The target is nitroreductase from Actinomycetes, and the chain shown may be one domain of it.

Target sequence: MTSIGARALRTRWFVRSPIPLFRAGLGFLFGGRLLLLQHTGRKSGEPRYVALETVERPDLNRVIIASGFGRSSQWFRNLQADPRCRVWIGFDRDRPATARVLTPQESVAVLDRYRREHPKAYAELAGVIEESTGLPIDQIPYLELTLDR

Starting binder, a nanobody numbered sequentially along the chain: QVQLQESGGGLVQAGDSLRLSCAASGRTSRIYGMGWFRQAPGKEREFVAGIILSVGLTHYADFVKGRFTISRDNVKNTVYLQMNSLKPEDTAVYYCAAIILPGDGDGDNYLAYWGQGTQVTVSS

In silico complex, binder last:
Amino acid sequence: MTSIGARALRTRWFVRSPIPLFRAGLGFLFGGRLLLLQHTGRKSGEPRYVALETVERPDLNRVIIASGFGRSSQWFRNLQADPRCRVWIGFDRDRPATARVLTPQESVAVLDRYRREHPKAYAELAGVIEESTGLPIDQIPYLELTLDR
Amino acid sequence: QVQLQESGGGLVQAGDSLRLSCAASGRTSRIYGMGWFRQAPGKEREFVAGIILSVGLTHYADFVKGRFTISRDNVKNTVYLQMNSLKPEDTAVYYCAAIILPGDGDGDNYLAYWGQGTQVTVSS
């Protein structure tokens, strides 16, 4: 028996519940698999927050993320308008960062490494992306966040 | 890709307790949280309780706070809803949901898998 499917609901708590934990400095409880991103609303100019899964952490100052709902997500569009952002990941709190959208070639390289090093995780992520967007894992945007030293 | 199996529903008297279980199987490594929702005939499905699996943080709808407790067993990929002091108003089909967090489109959207539901009936 399979699940009934995806549905928008009025339970904002699930989506927003990690935000206060990260802002209080408890982000390390997610072990680097989840980060908090502060981005600037492109129309309002106000800070906005989203919790995102990490795809790869190449080093202490770089993190790769994916727009799992595709190019229409508000945080992705906001970062295209203003790439300056702030990141909470692991023990890092409120680190200034700059976002850069990966080229298709760079995205393929990230995905090749991910598939090779973590084949089961790759298959699961590909399934989640396909269910959320209807797209193959290589056709959603990937971004590199570079944290200031 | 995730299958959810609810159990533990039934017919009880007002004031009684029930414990619902929901076991997740399949591609469970991406599940961020799990929760319980309920739907009475002719009404919208409404949130009851939720838990973030990795940290154990819980949240309850106002109407059930103090009477229900959600808990988890991460080894079994199972969550439980202990329902105490049941009232006829709690009569509903109770659905388990597994919440995937691949990123947000508007900050309020998420991907969820749903169970088939288990009937809870509380007679007066």

Every structure and every outcome below comes from computation; none has been measured.

## Mutant 1: position 113

The parent, meaning the best design so far, is here the starting nanobody. Its Tyr113, in CDR3, lies against the target's Ser3 and Glu131 and hydrogen-bonds to Glu131. What happens with phenylalanine in place of Tyr113?

Prediction: The edit is disfavored by the calculation, and the parent stays. The mutant's placement on the target is too uncertain to read new contacts from. Phenylalanine keeps the ring but lacks the hydroxyl, so losing the hydrogen bond to Glu131 is a likely reason.

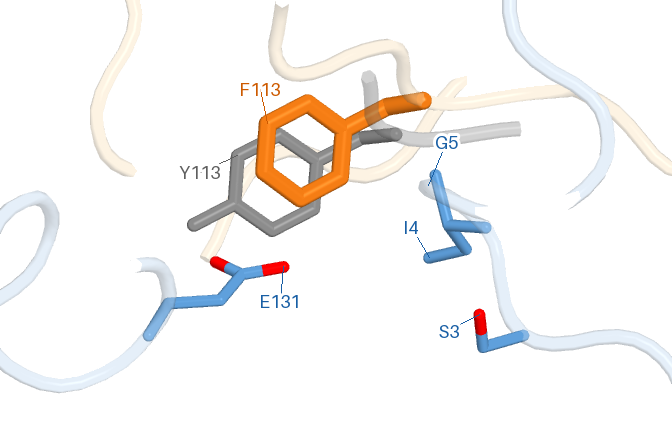
Phenylalanine in place of the binder's Tyr113, with the old side chain in gray, the new one in orange, and the target's Ser3, Ile4, Gly5 and Glu131 in blue. Each close-up shows one of several predicted models, with close polar atoms joined by dashes; a bond that most other predictions lack is treated as absent in the text.

## Mutant 2: position 55

Val55, in CDR2, packs against the target's Leu29 and Phe30. Does tryptophan in place of Val55 make a better or a poorer partner for these two greasy residues?

Prediction: The mutant is a poorer predicted binder than the parent, which is kept. No dependable arrangement of Trp55 emerges. Tryptophan is greasy too, but far larger than valine, so its size may be the problem.

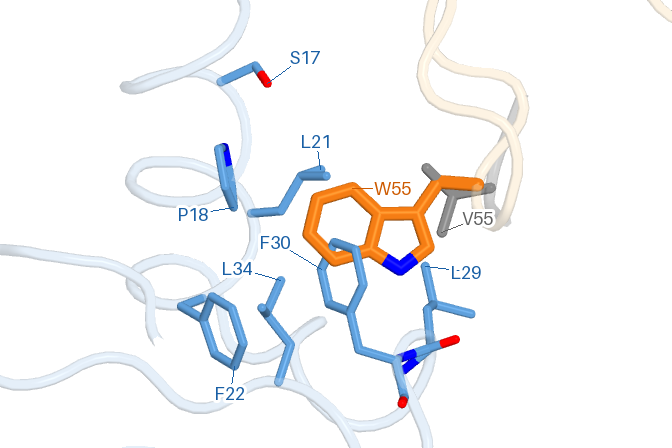
Tryptophan in place of the binder's Val55, laid onto the earlier design's pose, near the target's Leu29, Phe30 and Leu34.

## Mutant 3: position 50

Gly50, in CDR2, only grazes the target's Trp13 and Phe14. If valine takes the place of Gly50, does the added side chain help?

Prediction: It scores below the parent, so glycine stays. The model gives no reliable position for Val50. Glycine has no side chain, and the extra bulk beside two large aromatic residues is perhaps what is unwelcome.

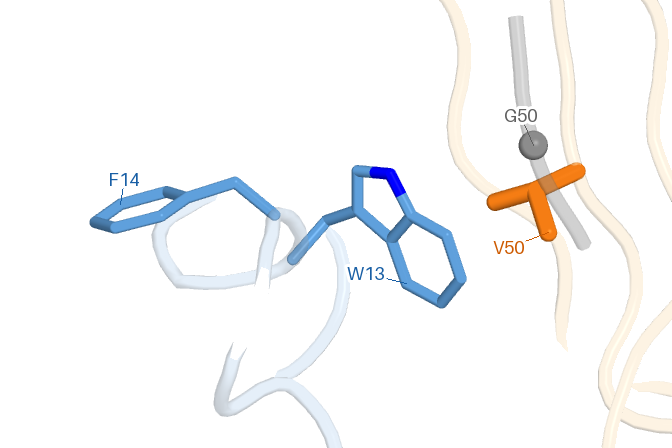
Valine in place of the binder's Gly50, beside the target's Trp13 and Phe14.

## Mutant 4: position 58

Thr58, also in CDR2, has slight contact with the target's Trp13. How does isoleucine in place of Thr58 compare with the parent?

Prediction: Isoleucine is disfavored by the calculation, and threonine remains. The predicted complex is not settled enough to show what Ile58 touches. With so little contact to begin with, the interface offers no clear explanation.

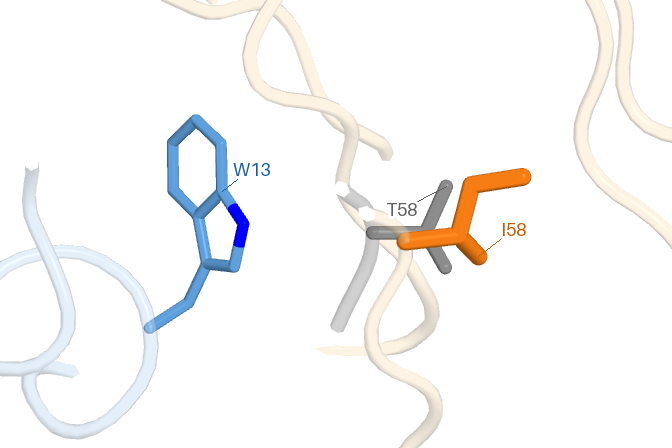
Isoleucine in place of the binder's Thr58, with the target's Trp13.

## Mutant 5: positions 108 and 111

Two CDR3 edits come together: threonine in place of Asp108 and serine in place of Leu111. Asp108 forms a salt bridge with the target's Arg12, while Leu111 packs on Ala6 and Val128. How does the pair fare?

Prediction: The double mutant scores below the parent, and neither edit is carried forward. Its binding pose cannot be trusted in detail. One edit removes a charge facing Arg12 and the other a greasy side chain; either loss could matter, and this mutant cannot separate them.

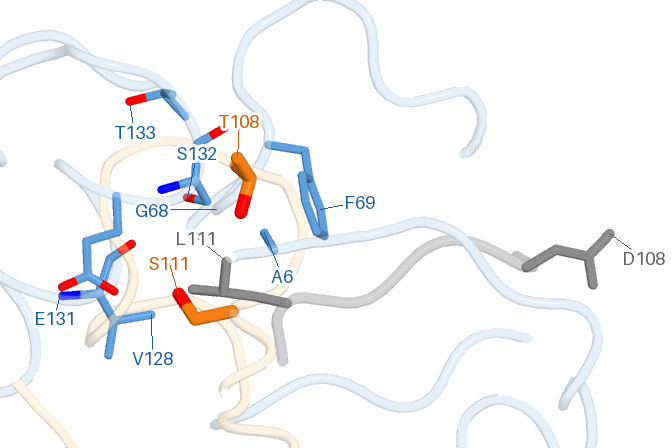
Threonine in place of Asp108 and serine in place of Leu111, laid onto the earlier design's pose, with the target's Ala6, Phe69, Val128 and Glu131 among the residues drawn.

## Mutant 6: position 111

Leu111 again rests on the target's Ala6 and Val128. What does tyrosine in place of Leu111 do, as a single edit?

Prediction: This is a poorer predicted binder, and Leu111 is retained. Where the new ring would sit remains unclear. Tyrosine is bulkier than leucine and carries a polar hydroxyl, either of which may suit this greasy contact less well.

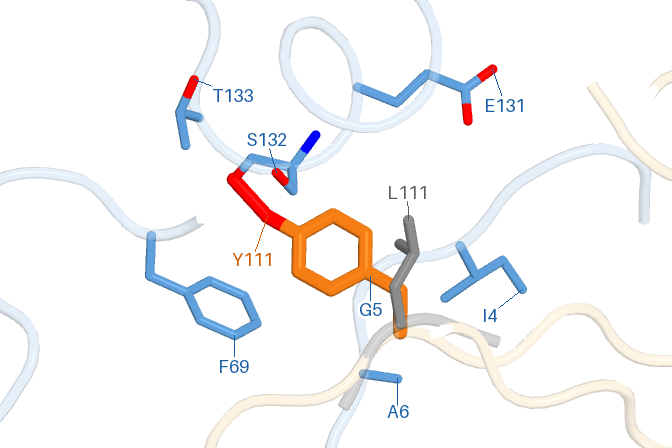
Tyrosine in place of the binder's Leu111, with the target's Ala6, Phe69, Glu131 and Ser132 among the residues drawn.

## Mutant 7: position 99

Ile99, in CDR3, packs on the target's Phe14. Can serine in place of Ile99 serve there?

Prediction: The calculation disfavors serine, leaving the parent unchanged. The mutant yields no firm set of contacts. Serine is small and polar, so it probably gives Phe14 much less greasy surface to pack against.

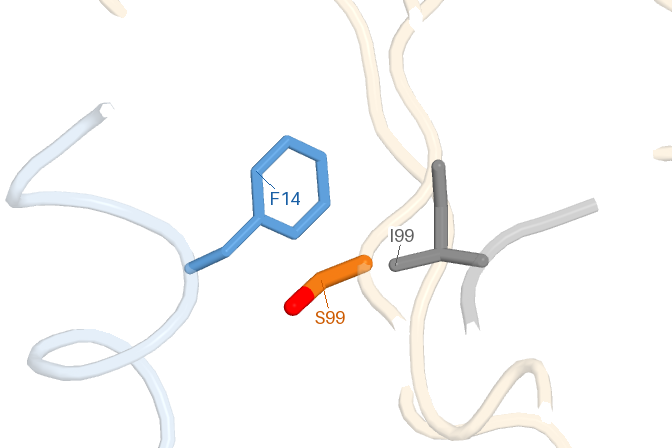
Serine in place of the binder's Ile99, facing the target's Phe14.

## Mutant 8: position 30

Arg30, in CDR1, forms a salt bridge with the target's Glu53, hydrogen-bonds to Tyr114 and to the backbone of Ala121, and packs on Leu125 and Val128. Is lysine in place of Arg30 an adequate substitute?

Prediction: Lysine scores below arginine, and the parent keeps Arg30. The new contacts cannot be assigned with confidence. Since lysine is also positively charged, charge alone does not seem enough; arginine's greater capacity for hydrogen bonds is a likely difference.

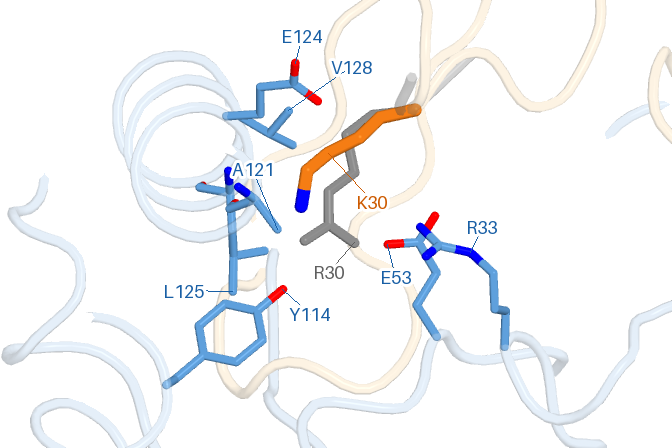
Lysine in place of the binder's Arg30, laid onto the earlier design's pose, with the target's Glu53, Tyr114, Ala121, Leu125 and Val128 among the residues drawn.

## Mutant 9: position 102

Pro102, in CDR3, has only light contact with the target's Phe69. What changes with leucine in place of Pro102?

Prediction: The mutant is a better predicted binder, and it becomes the parent. Leu102 now packs on Phe69 and Val128. Nearby, Leu101 gains contact with Val15, Leu111 with Thr2, and the backbone of Ala112 pairs with that of Ser3. Leucine's flexible, greasy side chain probably suits Phe69 and Val128.

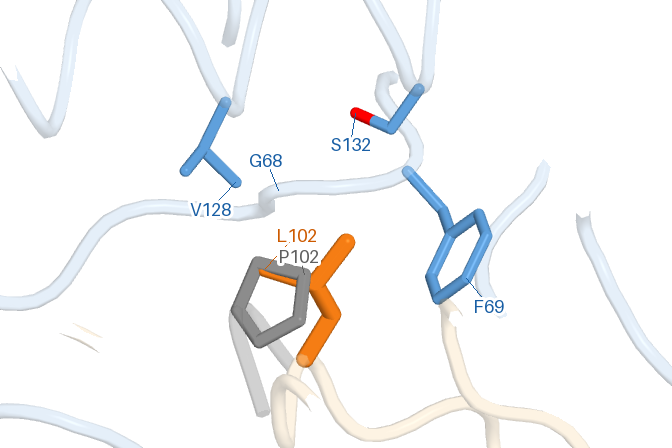
Leucine in place of the binder's Pro102, with the target's Gly68, Phe69, Val128 and Ser132.

## Mutant 10: position 33

Gly33, in CDR1, just brushes the target's Phe14. Does methionine in place of Gly33 improve on the parent, which now carries Leu102?

Prediction: It does not; methionine is disfavored, and glycine stays. The calculation leaves the mutant's pose unresolved. A long side chain where there was none may simply need more room than is available.

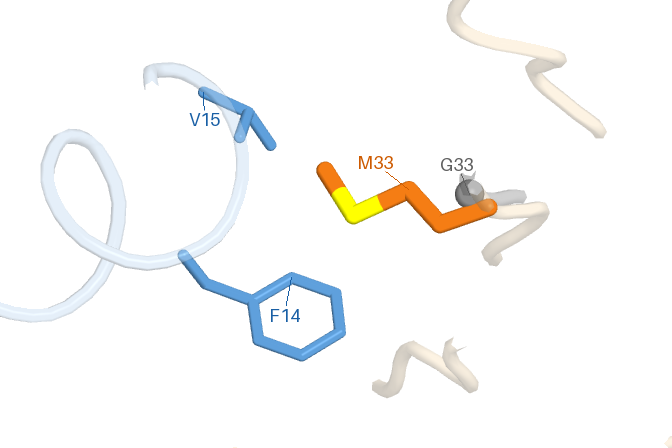
Methionine in place of the binder's Gly33, with the target's Phe14 and Val15.

## Mutant 11: position 110

In the parent, Tyr110 of CDR3 packs on the target's Arg7 and Val15. How does glutamine in place of Tyr110 fare?

Prediction: Glutamine is favored by the calculation and joins Leu102 in the new parent. Its side chain packs on Leu9 and Val15 and hydrogen-bonds to the backbone of Thr11. Contacts made by Leu111 with Thr2 and by Ala112 with Ser3 disappear, while Ile52 gains Ser17 and Trp114 gains Leu9. The new hydrogen bond, made without giving up Val15, is a plausible reason.

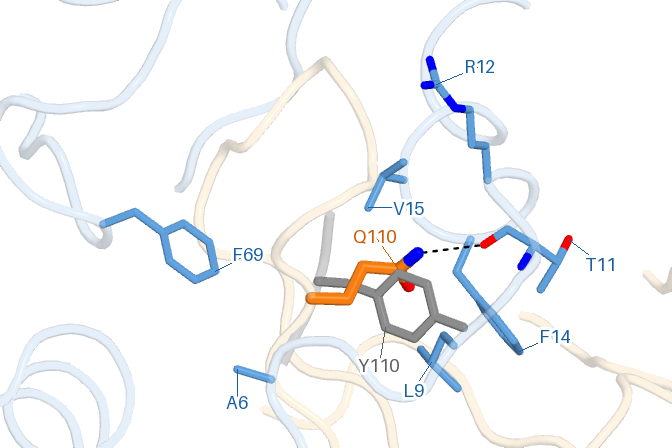
Glutamine in place of the binder's Tyr110, with the target's Leu9, Thr11, Phe14 and Val15 among the residues drawn.

## Mutant 12: position 52

Ile52, in CDR2, packs on the target's Trp13 and Ser17. Leucine in place of Ile52 has the same size and a different branching. Does that matter?

Prediction: The leucine mutant scores below the parent, so Ile52 remains. Yet Leu52 still packs on Trp13 and Ser17, and adds Phe14. The contacts therefore do not explain the result.

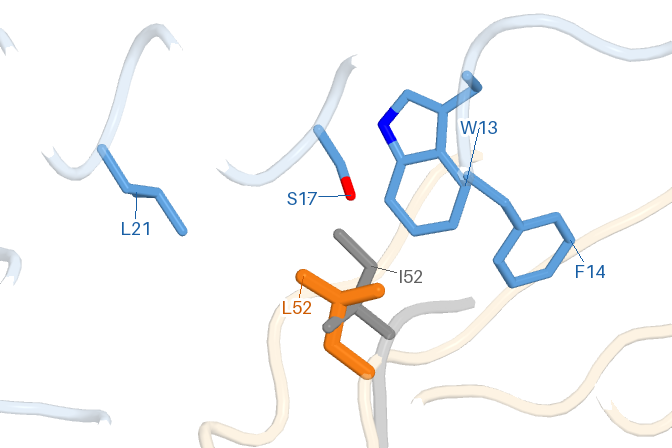
Leucine in place of the binder's Ile52, with the target's Trp13, Phe14, Ser17 and Leu21.

## Mutant 13: positions 55 and 109

Two edits arrive together: isoleucine in place of Val55, which packs on the target's Leu29, and lysine in place of Asn109, a CDR3 residue packing on Phe69. What does the pair do?

Prediction: The double mutant scores far above the parent and replaces it, carrying both edits forward. Ile55 packs on Leu29 and Phe30; Lys109 keeps Phe69 and adds a hydrogen bond to Ser72. Tyr32 also shifts, leaving Ser17 and Pro18 to pack on Phe14 and hydrogen-bond to its backbone. Both edits gain contacts, but their shares of the improvement cannot be told apart.

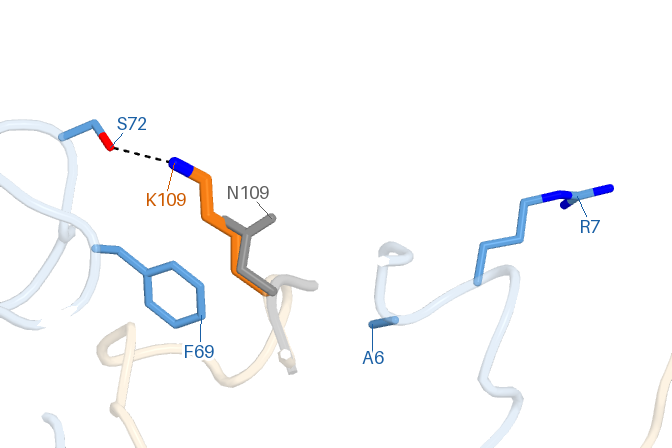
Lysine in place of the binder's Asn109, with the target's Ala6, Arg7, Phe69 and Ser72.

## Mutant 14: position 32

Tyr32, in CDR1, now packs on the target's Phe14 and hydrogen-bonds to its backbone. Can leucine in place of Tyr32 do as well?

Prediction: Leucine makes a poorer predicted binder, and Tyr32 is kept. Leu32 packs on Val15 instead, and Leu101 gains contact with Leu52. Leucine has neither a ring nor a hydroxyl, so the lost hydrogen bond and aromatic contact probably count against it.

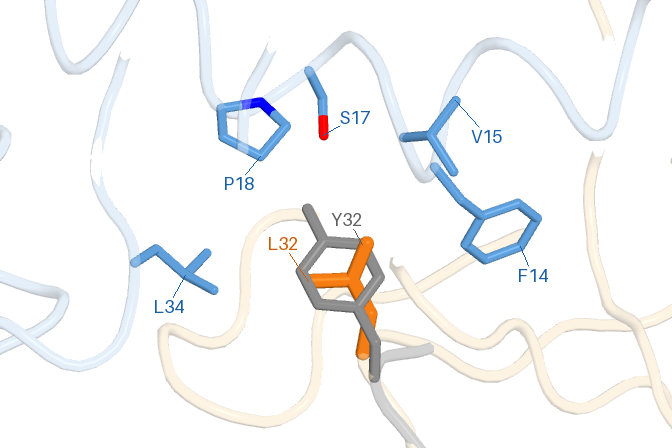
Leucine in place of the binder's Tyr32, with the target's Phe14, Val15, Ser17, Pro18 and Leu34.

## Mutant 15: position 34

Met34, in CDR1, makes faint contact with the target's Phe14. What follows from aspartate in place of Met34?

Prediction: The mutant scores far below the parent, which stands. Asp34 still touches Phe14 only faintly, but the whole pose shifts: Arg27, Ser29 and Arg30 lose contacts with Glu124, and Tyr32 turns to Val15 and Ser17. Putting a negative charge where a greasy side chain was may be the cause.

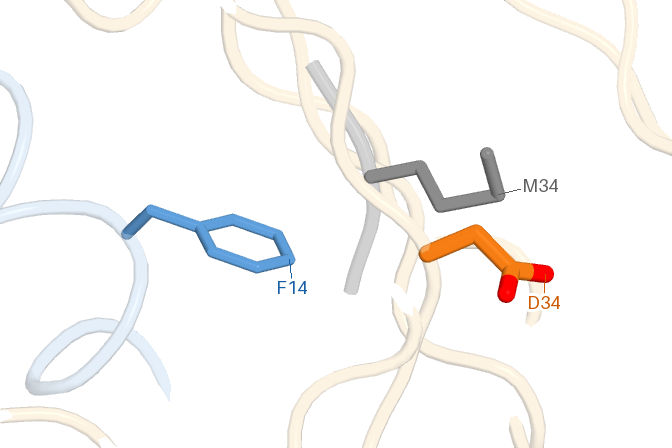
Aspartate in place of the binder's Met34, with the target's Phe14.

## Mutant 16: position 105

Gly105, in CDR3, hydrogen-bonds through its backbone to the target's Arg16. Does alanine in place of Gly105, a very small enlargement, make a difference?

Prediction: Alanine is disfavored, and glycine remains. The hydrogen bond to Arg16 is gone, replaced by light touches on Val15, Arg16, Ile19, Tyr49 and Val50. Tyr32 also moves from Phe14 to Ser17 and Pro18. Even one extra methyl group may be too much here.

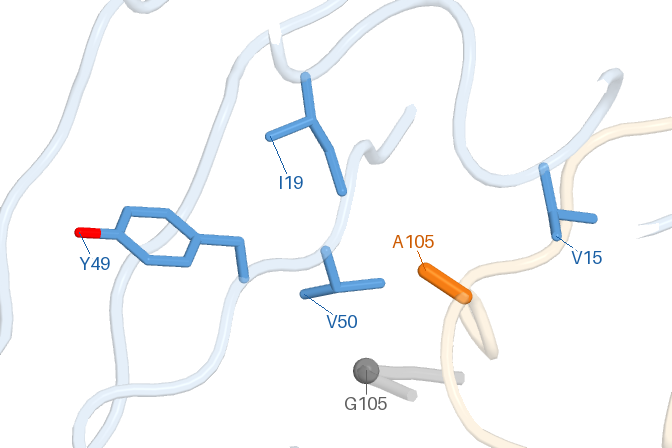
Alanine in place of the binder's Gly105, with the old binder laid onto the new pose and the target's Val15, Ile19, Tyr49 and Val50 drawn.

## Mutant 17: position 58

Thr58 still only skims the target's Trp13. Would phenylalanine in place of Thr58 find more to hold?

Prediction: It scores far below the parent, and threonine stays. Phe58 touches Trp13 no more than lightly. Elsewhere, Phe37 and Gln110 lose Leu9 and Phe47 loses Thr11, while Ile99 and Gln110 gain Thr11. The contacts at position 58 itself do not account for so large a drop.

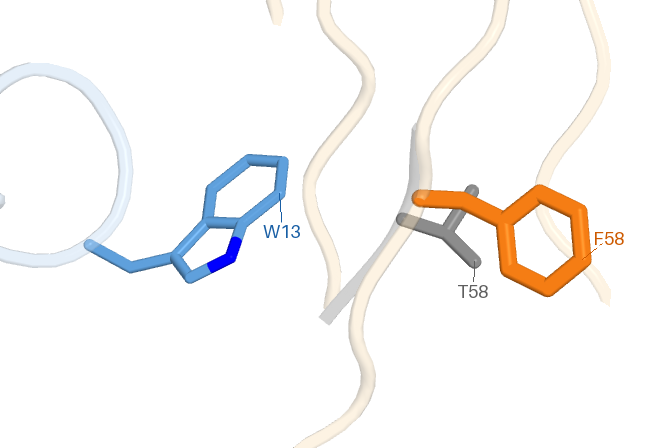
Phenylalanine in place of the binder's Thr58, with the target's Trp13.

## Mutant 18: position 111

In the current parent, Leu111 lightly touches the target's Ser3, Phe69, Val128, Glu131 and Ser132. How does serine in place of Leu111 fare without any other edit?

Prediction: Serine is strongly disfavored, and the parent keeps Leu111. Ser111 retains only a light touch on Phe69. Arg30 loses Val128, Phe37 trades Leu9 for Arg10, and Tyr32 returns to Ser17 and Pro18. A small polar side chain probably cannot replace leucine's greasy surface.

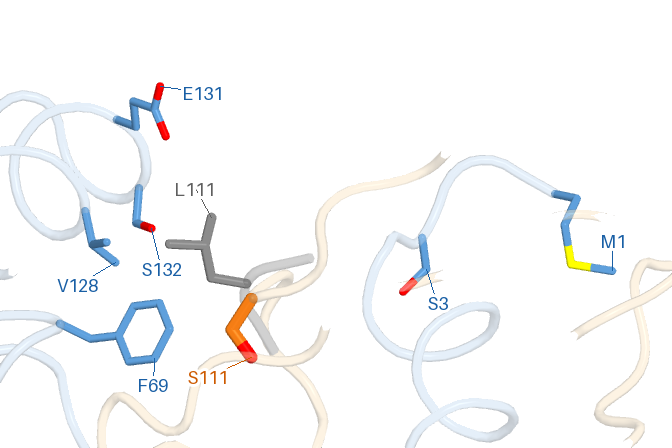
Serine in place of the binder's Leu111, with the target's Ser3, Phe69, Val128, Glu131 and Ser132 among the residues drawn.

## The final design

The overall best is the parent from mutant 13, with Ile55, Leu102, Lys109 and Gln110. It is predicted to be a far better binder than the starting nanobody.

Final binder sequence: QVQLQESGGGLVQAGDSLRLSCAASGRTSRIYGMGWFRQAPGKEREFVAGIILSIGLTHYADFVKGRFTISRDNVKNTVYLQMNSLKPEDTAVYYCAAIILLGDGDGDKQLAYWGQGTQVTVSS

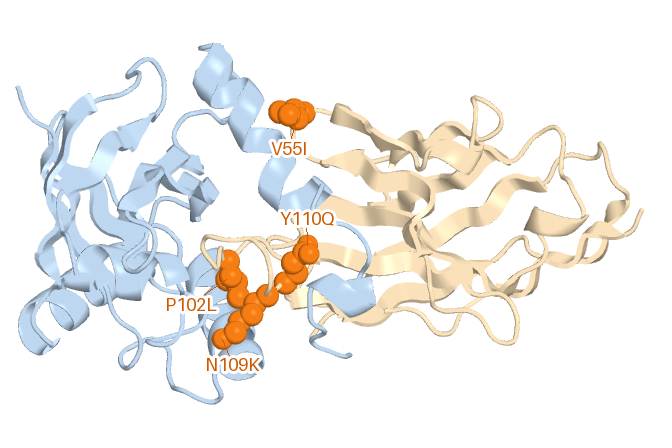
The whole final complex, target in pale blue and binder in pale orange, with side chains that differ from the start shown as orange spheres.

## What this target wants from a binder

The predictions favor a mostly greasy surface anchored by a few well-placed polar contacts. In CDR1, position 30 wants arginine, which reaches the target's Glu53 and Tyr114; lysine is not enough. Position 32 wants tyrosine, for Phe14.

In CDR2, Ile52 suits Trp13 better than leucine does, for reasons the contacts do not show. Position 55 tolerates isoleucine against Leu29 and Phe30, though that edit is tested only alongside Lys109; tryptophan is disfavored. Position 58 favors threonine over isoleucine or phenylalanine.

In CDR3, greasy side chains fit positions 99, 102 and 111, facing Phe14, Phe69 and Val128. At 111, leucine beats both serine and the bulkier tyrosine. Glutamine at 110 adds a hydrogen bond to the backbone of Thr11, and lysine at 109 may help through Ser72. Tyrosine at 113 is favored over phenylalanine in the starting design, but its contact with Glu131 is no longer prominent in the final one. The value of Asp108 is unproven, since it is edited only together with Leu111.

What to avoid is added bulk at glycines 33, 50 and 105, a negative charge at position 34, and small polar residues where the target offers a greasy surface.